# Side-chain replacements in a minibinder against a DUF2158 domain-containing protein

The target is a DUF2158 domain-containing protein from Pseudomonadaceae.

Target sequence: MKYKNGEEVKVGDQVKLGSGDAGMVVGVIDTNSFARDYSAEEWAYLKTGLLILANDSALLHYPELDEDVELIARSV

Starting binder sequence: SNWDPVGEPLKGLSLEELRKIVAEMVEEAEKRGMHFSYKIKGDRIYMKALRSPSPEEERRFREEVLPRIIAKYQ

In silico complex, binder last:
Amino acid sequence: MKYKNGEEVKVGDQVKLGSGDAGMVVGVIDTNSFARDYSAEEWAYLKTGLLILANDSALLHYPELDEDVELIARSV
Amino acid sequence: SNWDPVGEPLKGLSLEELRKIVAEMVEEAEKRGMHFSYKIKGDRIYMKALRSPSPEEERRFREEVLPRIIAKYQ
Repeated sequence: MKYKNGEEVKVGDQVKLGSGDAGMVVGVIDTNSFARDYSAEEWAYLKTGLLILANDSALLHYPELDEDVELIARSV
Repeated sequence: SNWDPVGEPLKGLSLEELRKIVAEMVEEAEKRGMHFSYKIKGDRIYMKALRSPSPEEERRFREEVLPRIIAKYQ
């Protein structure tokens, strides 16, 4: 799972969404990686893609990376 | 490009129940060669089309398949 710029998508990434809103990657389902508050047991059965928590509290599932999703910042 | 609501607000459902609904939607879409992004906000589920085999199959999915899934939780 990679951004348009070729960088690997990772949990904790801050992203810009197609709407212009910001969000954070809270799950990379393909690699079974989830943020602390997100259980792999609850979310991994979506099979593939990304789980993103938008700043407006919406929870988004992208089965594959949408080109409109861009990396803004990466947590260390 | 636009997020479209799926059905009516699903009042009284937990995030866990909404997640299960989305999981069923994902599974049914995959069986039909369709790919959508999904959004849970408040008590509603939204979807945005990525790819589908045809406009008619997408319409049937939105109008026939998704309502049946939603009806299970209403």

All structures and binding effects described here are predicted by computation rather than measured in the laboratory.

## Trial 1

The binder replacement Ser37→Asn is predicted to leave binding essentially unchanged. Both side chains rest against target Tyr62 from the binder's first strand, and the amide finds no additional partner. The starting design remains the parent sequence, the best design so far and the basis for the next trial.

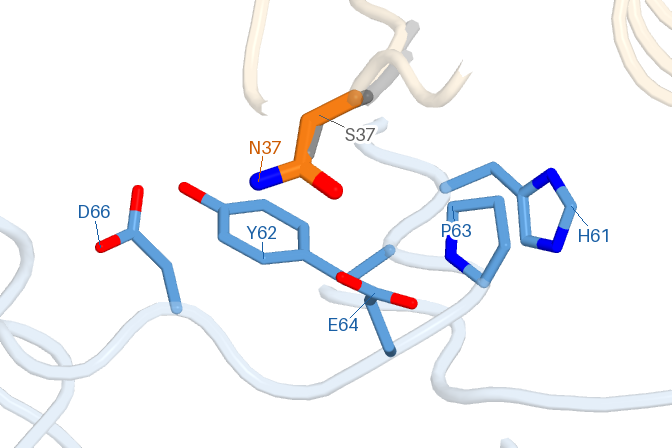
Ser37→Asn near target Tyr62 and Pro63, with the old side chain gray, the new one orange and target residues blue. Each close-up shows one of several predicted models, with close polar atoms joined by dashes; the discussion ignores those that don't recur across predictions.

## Trial 2

Together, Lys39→Ile and Leu50→Thr are predicted to destabilize the complex greatly. In the parent sequence, strand residue Lys39 lies against target Ala58 and Leu60, and loop residue Leu50 against target Pro63. The variant cannot be placed reliably, so the fate of these contacts is unknown.

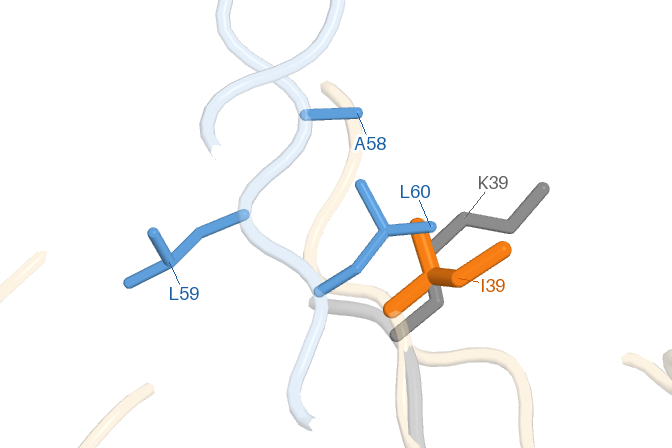
Lys39→Ile beside target Ala58, Leu59 and Leu60.

## Trial 3

A variant with Lys20→Pro, Phe36→Leu, Lys39→Leu and Leu50→Gly is predicted to bind more weakly. Its position on the target is uncertain. Proline may distort the first helix where the Lys20 backbone hydrogen-bonds to target Tyr45, while glycine removes the side chain that covered target Pro63.

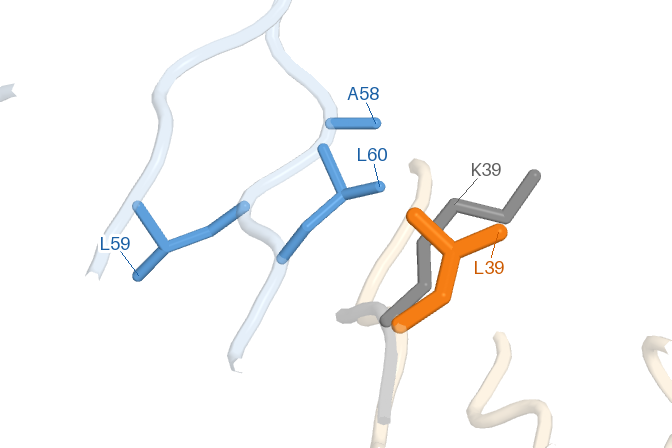
Lys39→Leu beside target Ala58, Leu59 and Leu60.

## Trial 4

Leu15→Met with Ala23→Pro is predicted to destabilize the complex severely. In the binder's first helix, Leu15 grazes target Leu59 and Ala23 sits against target Tyr45. No dependable arrangement emerges for the variant. Proline lacks the backbone amide hydrogen that a helix uses, making it a plausible but unisolated cause.

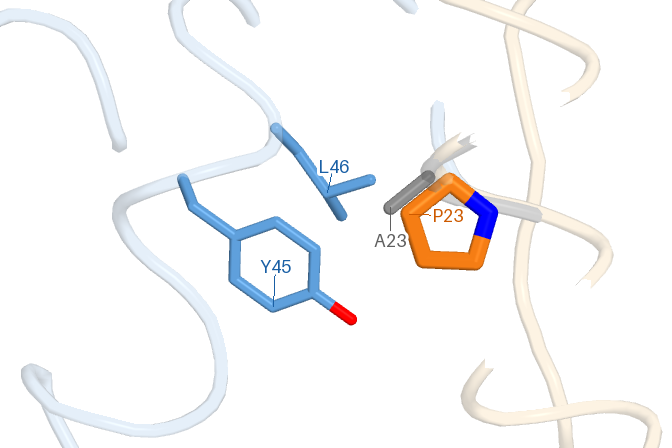
Ala23→Pro, overlaid on the parent's pose, near target Tyr45 and Leu46.

## Trial 5

With Ala23→Glu and Val26→Leu, the binder is predicted to bind much more weakly. The original compact helix residues fit against target Tyr45 and Leu46, respectively. Added bulk and charge may suit this hydrophobic patch poorly, although the variant's geometry is too uncertain to confirm that.

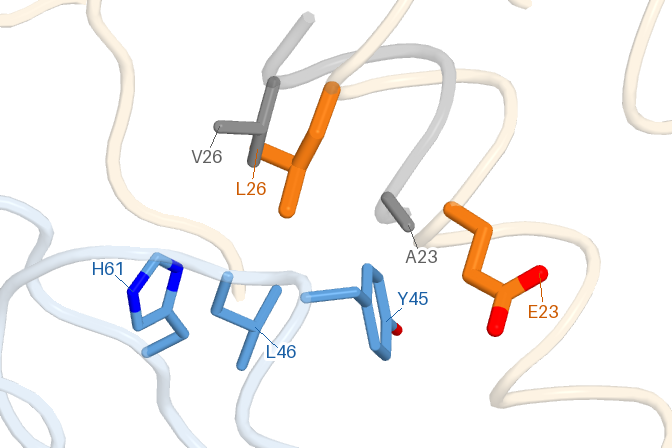
Val26→Leu and Ala23→Glu near target Tyr45, Leu46 and His61.

## Trial 6

Val22→Leu and Ser37→Leu are jointly predicted to destabilize the complex. Binder Val22 originally brushes target Leu46, and Ser37 meets target Tyr62. Both replacements add volume and could cause crowding, but no reliable model of the new contacts is available.

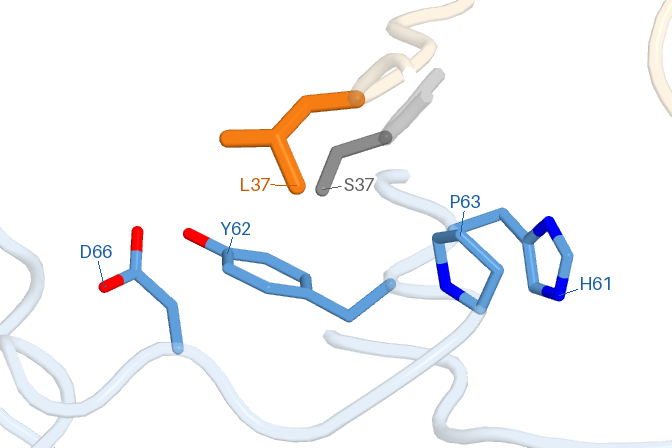
Ser37→Leu near target His61, Tyr62, Pro63 and Asp66.

## Trial 7

The Glu30→Arg variant is predicted to bind more weakly. Glu30, in the first helix, forms a salt bridge with target Lys47, whereas arginine places a positive charge beside that lysine. Repulsion probably contributes, and binder Arg19 also loses its hydrogen bond to the target Glu42 backbone.

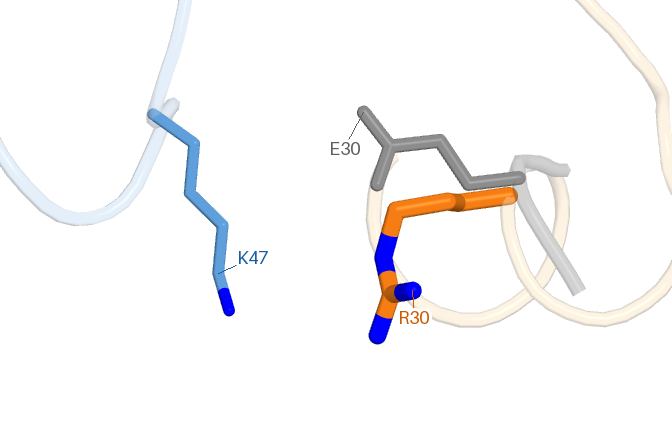
Glu30→Arg beside target Lys47.

## Trial 8

His35→Tyr is predicted to stabilize the complex, and the variant becomes the parent sequence. The loop histidine only skims target Glu64, and tyrosine has no persistent target partner, so local contacts do not explain the gain. Binder Trp3 newly meets target Tyr62, which may indicate an indirect effect.

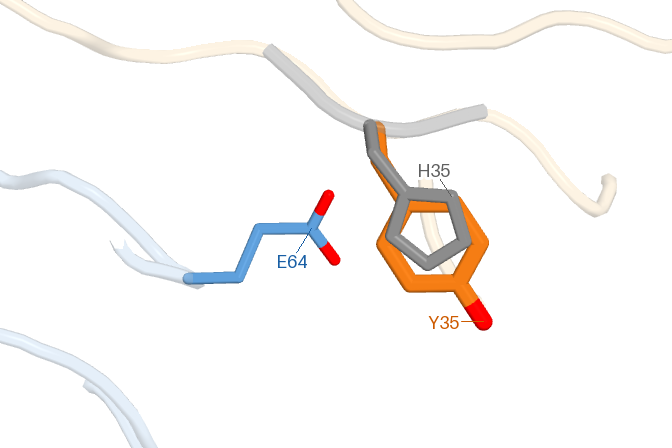
His35→Tyr near target Glu64.

## Trial 9

Combining Val26→Thr with Lys48→Pro is predicted to destabilize the complex greatly. Thr26 keeps a marginal contact with target Leu46, but Pro48 loses lysine's salt bridge to target Asp66 and may disturb the binder's second strand. Binder Ser37 and Leu50 also lose their contacts with target Tyr62 and Pro63, suggesting wider disruption.

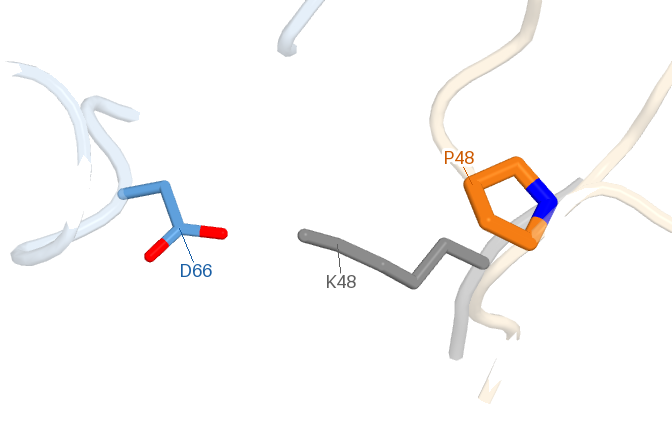
Lys48→Pro near target Asp66.

## Trial 10

A binder carrying Trp3→Leu, Arg19→Asn, Tyr38→Leu and Ile40→Gly is predicted to bind far more weakly. Its placement is unresolved. In the parent sequence, Trp3 contacts target Leu60 and Tyr62, Arg19 engages the target helix, and Tyr38 and Ile40 pair backbone to backbone with target His61 and Leu59. Flexible glycine could loosen that pairing, but the individual effects cannot be separated.

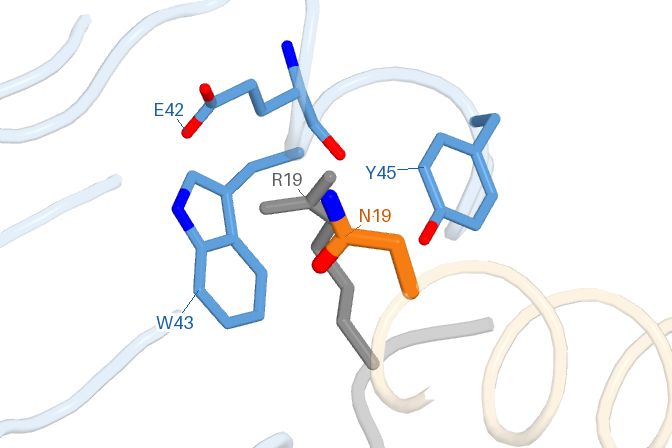
Arg19→Asn, overlaid on the parent's pose, near target Glu42, Trp43 and Tyr45.

## Trial 11

Val22→Ile, Val26→Ala, Tyr38→Arg and Leu50→Val are together predicted to destabilize the complex. Ile22 gains contact with target Trp43 and Tyr45, and Arg38 adds a hydrogen bond to target His61 while keeping the backbone pairing. However, Val50 meets target Glu64 instead of Pro63, and binder Arg19 loses its bond to the target Glu42 backbone. The new contacts apparently do not offset the costs.

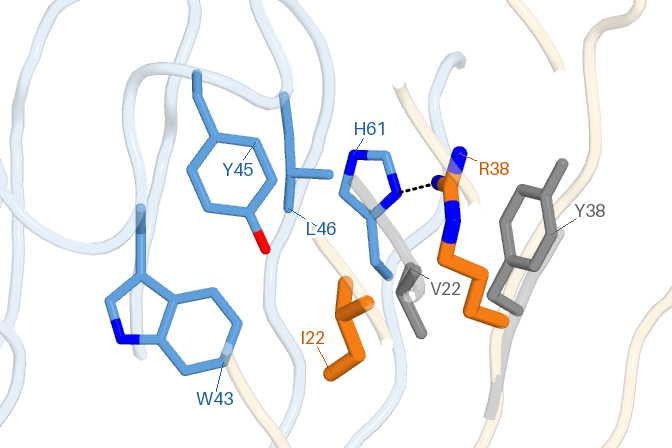
Tyr38→Arg and Val22→Ile near target Trp43, Tyr45, Leu46 and His61.

## Trial 12

With Phe36→Trp and Lys48→Pro, the design is predicted to bind much more weakly. Strand residue Phe36 originally makes only light contact with target Pro63, while Lys48 pairs with target Asp66. The new geometry is uncertain, but a second large loss involving Pro48 suggests that this strand tolerates proline poorly.

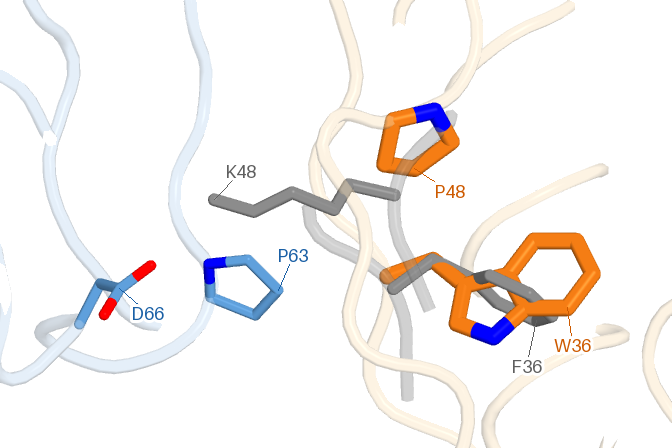
Phe36→Trp and Lys48→Pro near target Pro63 and Asp66.

## Trial 13

Glu30→Arg plus Arg51→Lys is predicted to destabilize the complex severely. The original residues form salt bridges with target Lys47 and Glu64, respectively. The repulsion from trial 7 may recur, and the shorter lysine in the binder loop may reach its partner less well, though the variant has no trustworthy placement.

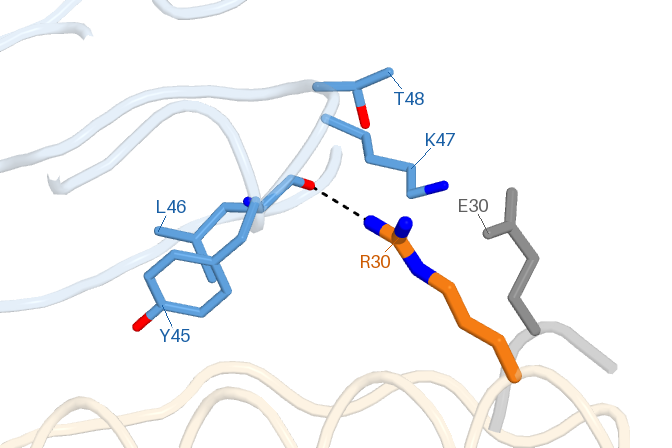
Glu30→Arg near target Tyr45, Leu46, Lys47 and Thr48.

## Trial 14

The variant with Lys20→Ile, Glu30→Gln, Lys48→Met and Leu50→Phe is predicted to bind more weakly. Binder position 20 has no lasting target contact before or after. Gln30 exchanges the salt bridge to target Lys47 for a hydrogen bond, and Met48 gives up the bridge to target Asp66. Losing these charge pairs probably outweighs the broader contact of Phe50 with target Pro63 and Glu64.

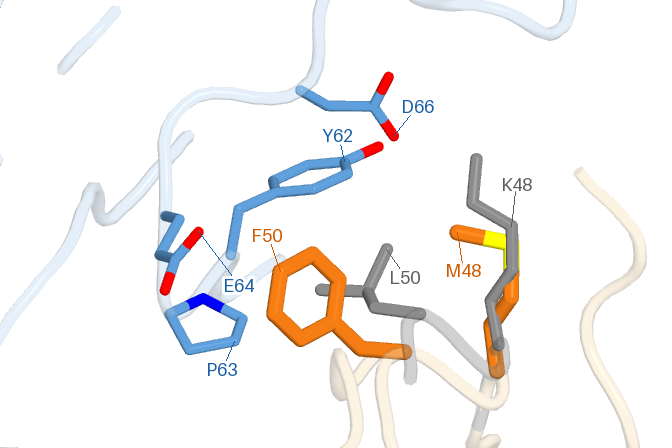
Leu50→Phe and Lys48→Met near target Tyr62, Pro63, Glu64 and Asp66.

## Trial 15

Arg19→Leu with Lys48→His is predicted to destabilize the complex. Leu19 stays against target Glu42 and Trp43 but lacks the earlier hydrogen bonds, and His48 does not maintain the link to target Asp66. Binder Glu16 also approaches the like-charged target Glu42, and binder Trp3 leaves target Tyr62. Any of these changes could contribute.

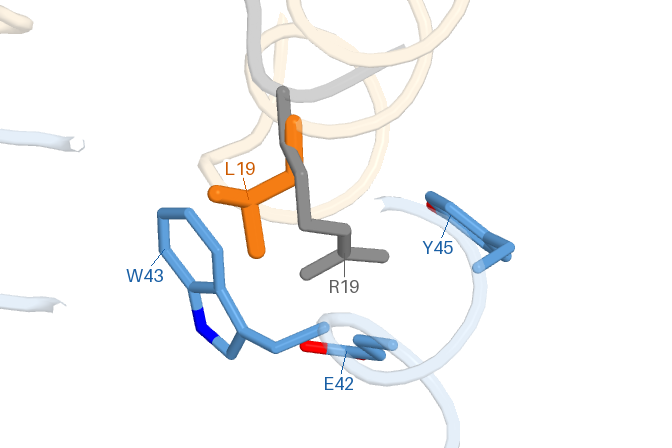
Arg19→Leu near target Glu42, Trp43 and Tyr45.

## Trial 16

With Arg19→Met and Ser37→Ala, the binder is predicted to bind much more tightly and becomes the parent sequence. Arginine lay along target Glu42, Trp43 and Tyr45, whereas methionine settles among target Trp43, Leu46, Leu59 and His61. Its flexible, unbranched chain plausibly suits this largely hydrophobic pocket, which leucine did not fill in trial 15.

Ala37 preserves the contact with target Tyr62 and may share the credit. Binder Tyr35 and Leu50 gain contacts with target Glu64 and Asp66, respectively, while the salt bridge from binder Glu30 to target Lys47 disappears.

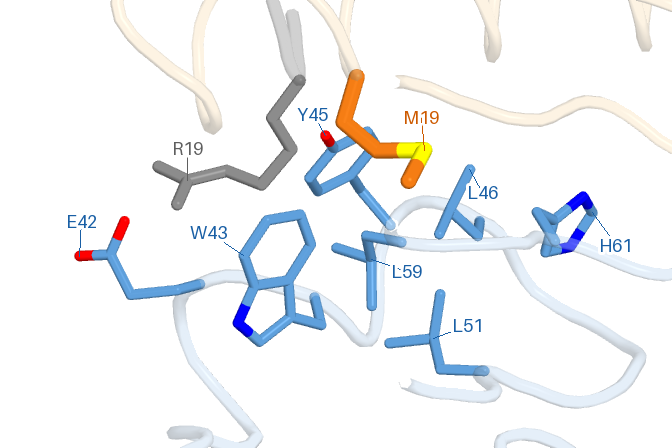
Arg19→Met among target Trp43, Leu46, Leu59 and His61.

## Trial 17

Trp3→Phe is predicted to leave the stability of the complex about the same, and the parent sequence is retained. The smaller ring in this binder loop keeps contact with target Leu60 but no longer reaches target Tyr62, suggesting that the latter contact is dispensable here.

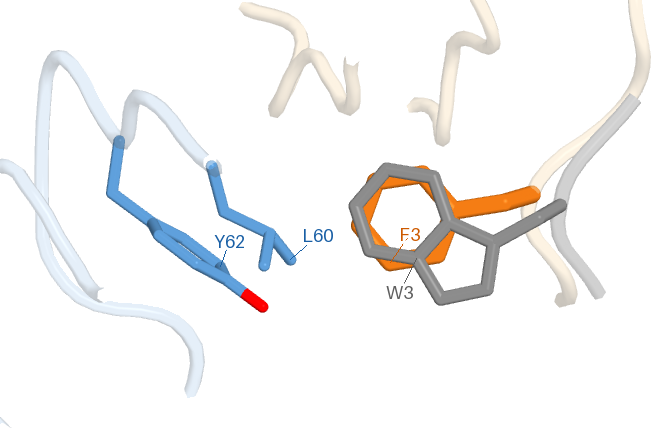
Trp3→Phe beside target Leu60 and Tyr62.

## Trial 18

Trp3→Phe, Glu16→Ala, Glu24→Asp and Glu30→Gln are together predicted to stabilize the complex, and all are kept. Phe3 again contacts only target Leu60 and made little difference alone. In the first helix, Asp24 has no regular target partner and Gln30 grazes target Pro63, like the glutamates they replace. Ala16 reduces contact with target Trp43 but removes a negative charge near target Glu42. Relief of that repulsion is a reasonable explanation, although no variant isolates it.

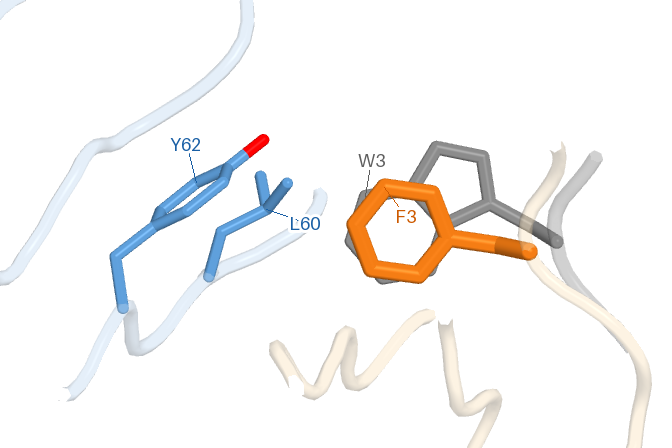
Trp3→Phe near target Leu60 and Tyr62.

## Final design

The trial 18 variant is the best overall and is predicted to bind much more tightly than the starting design. It carries Trp3→Phe, Glu16→Ala, Arg19→Met, Glu24→Asp, Glu30→Gln, His35→Tyr and Ser37→Ala.

Final binder sequence: SNFDPVGEPLKGLSLAELMKIVADMVEEAQKRGMYFAYKIKGDRIYMKALRSPSPEEERRFREEVLPRIIAKYQ

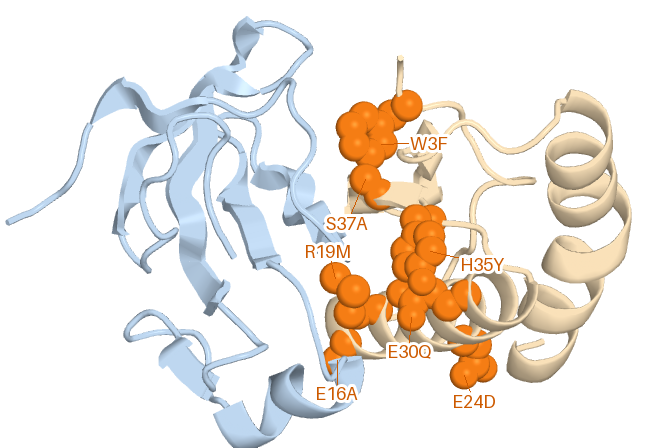
The final complex, with the target pale blue, the binder pale orange and side chains that differ from the start as orange spheres.

## What the predictions favor

The predictions favor a binder strand whose Tyr38 and Ile40 backbones pair with target His61 and Leu59, beside a helix presenting nonpolar side chains. Flexible Met19 fits among target Trp43, Leu46 and Leu59, supported by binder Leu15, while compact Ala23 and Val26 meet target Tyr45 and His61. The favored binder also has a small residue at 37 against target Tyr62, tyrosine at 35, and an aromatic ring at 3 over target Leu60.

Around this core, binder Lys41 pairs with target Asp56, Lys48 with target Asp66 and Asp68, and Arg51 with target Glu64, while Leu50 covers target Pro63.

The predictions disfavor a positive charge near target Lys47. Less certainly, because the evidence comes from combined replacements, they also disfavor a negative charge near target Glu42, loss of binder Lys48, and proline within the binder's interface helix or second strand.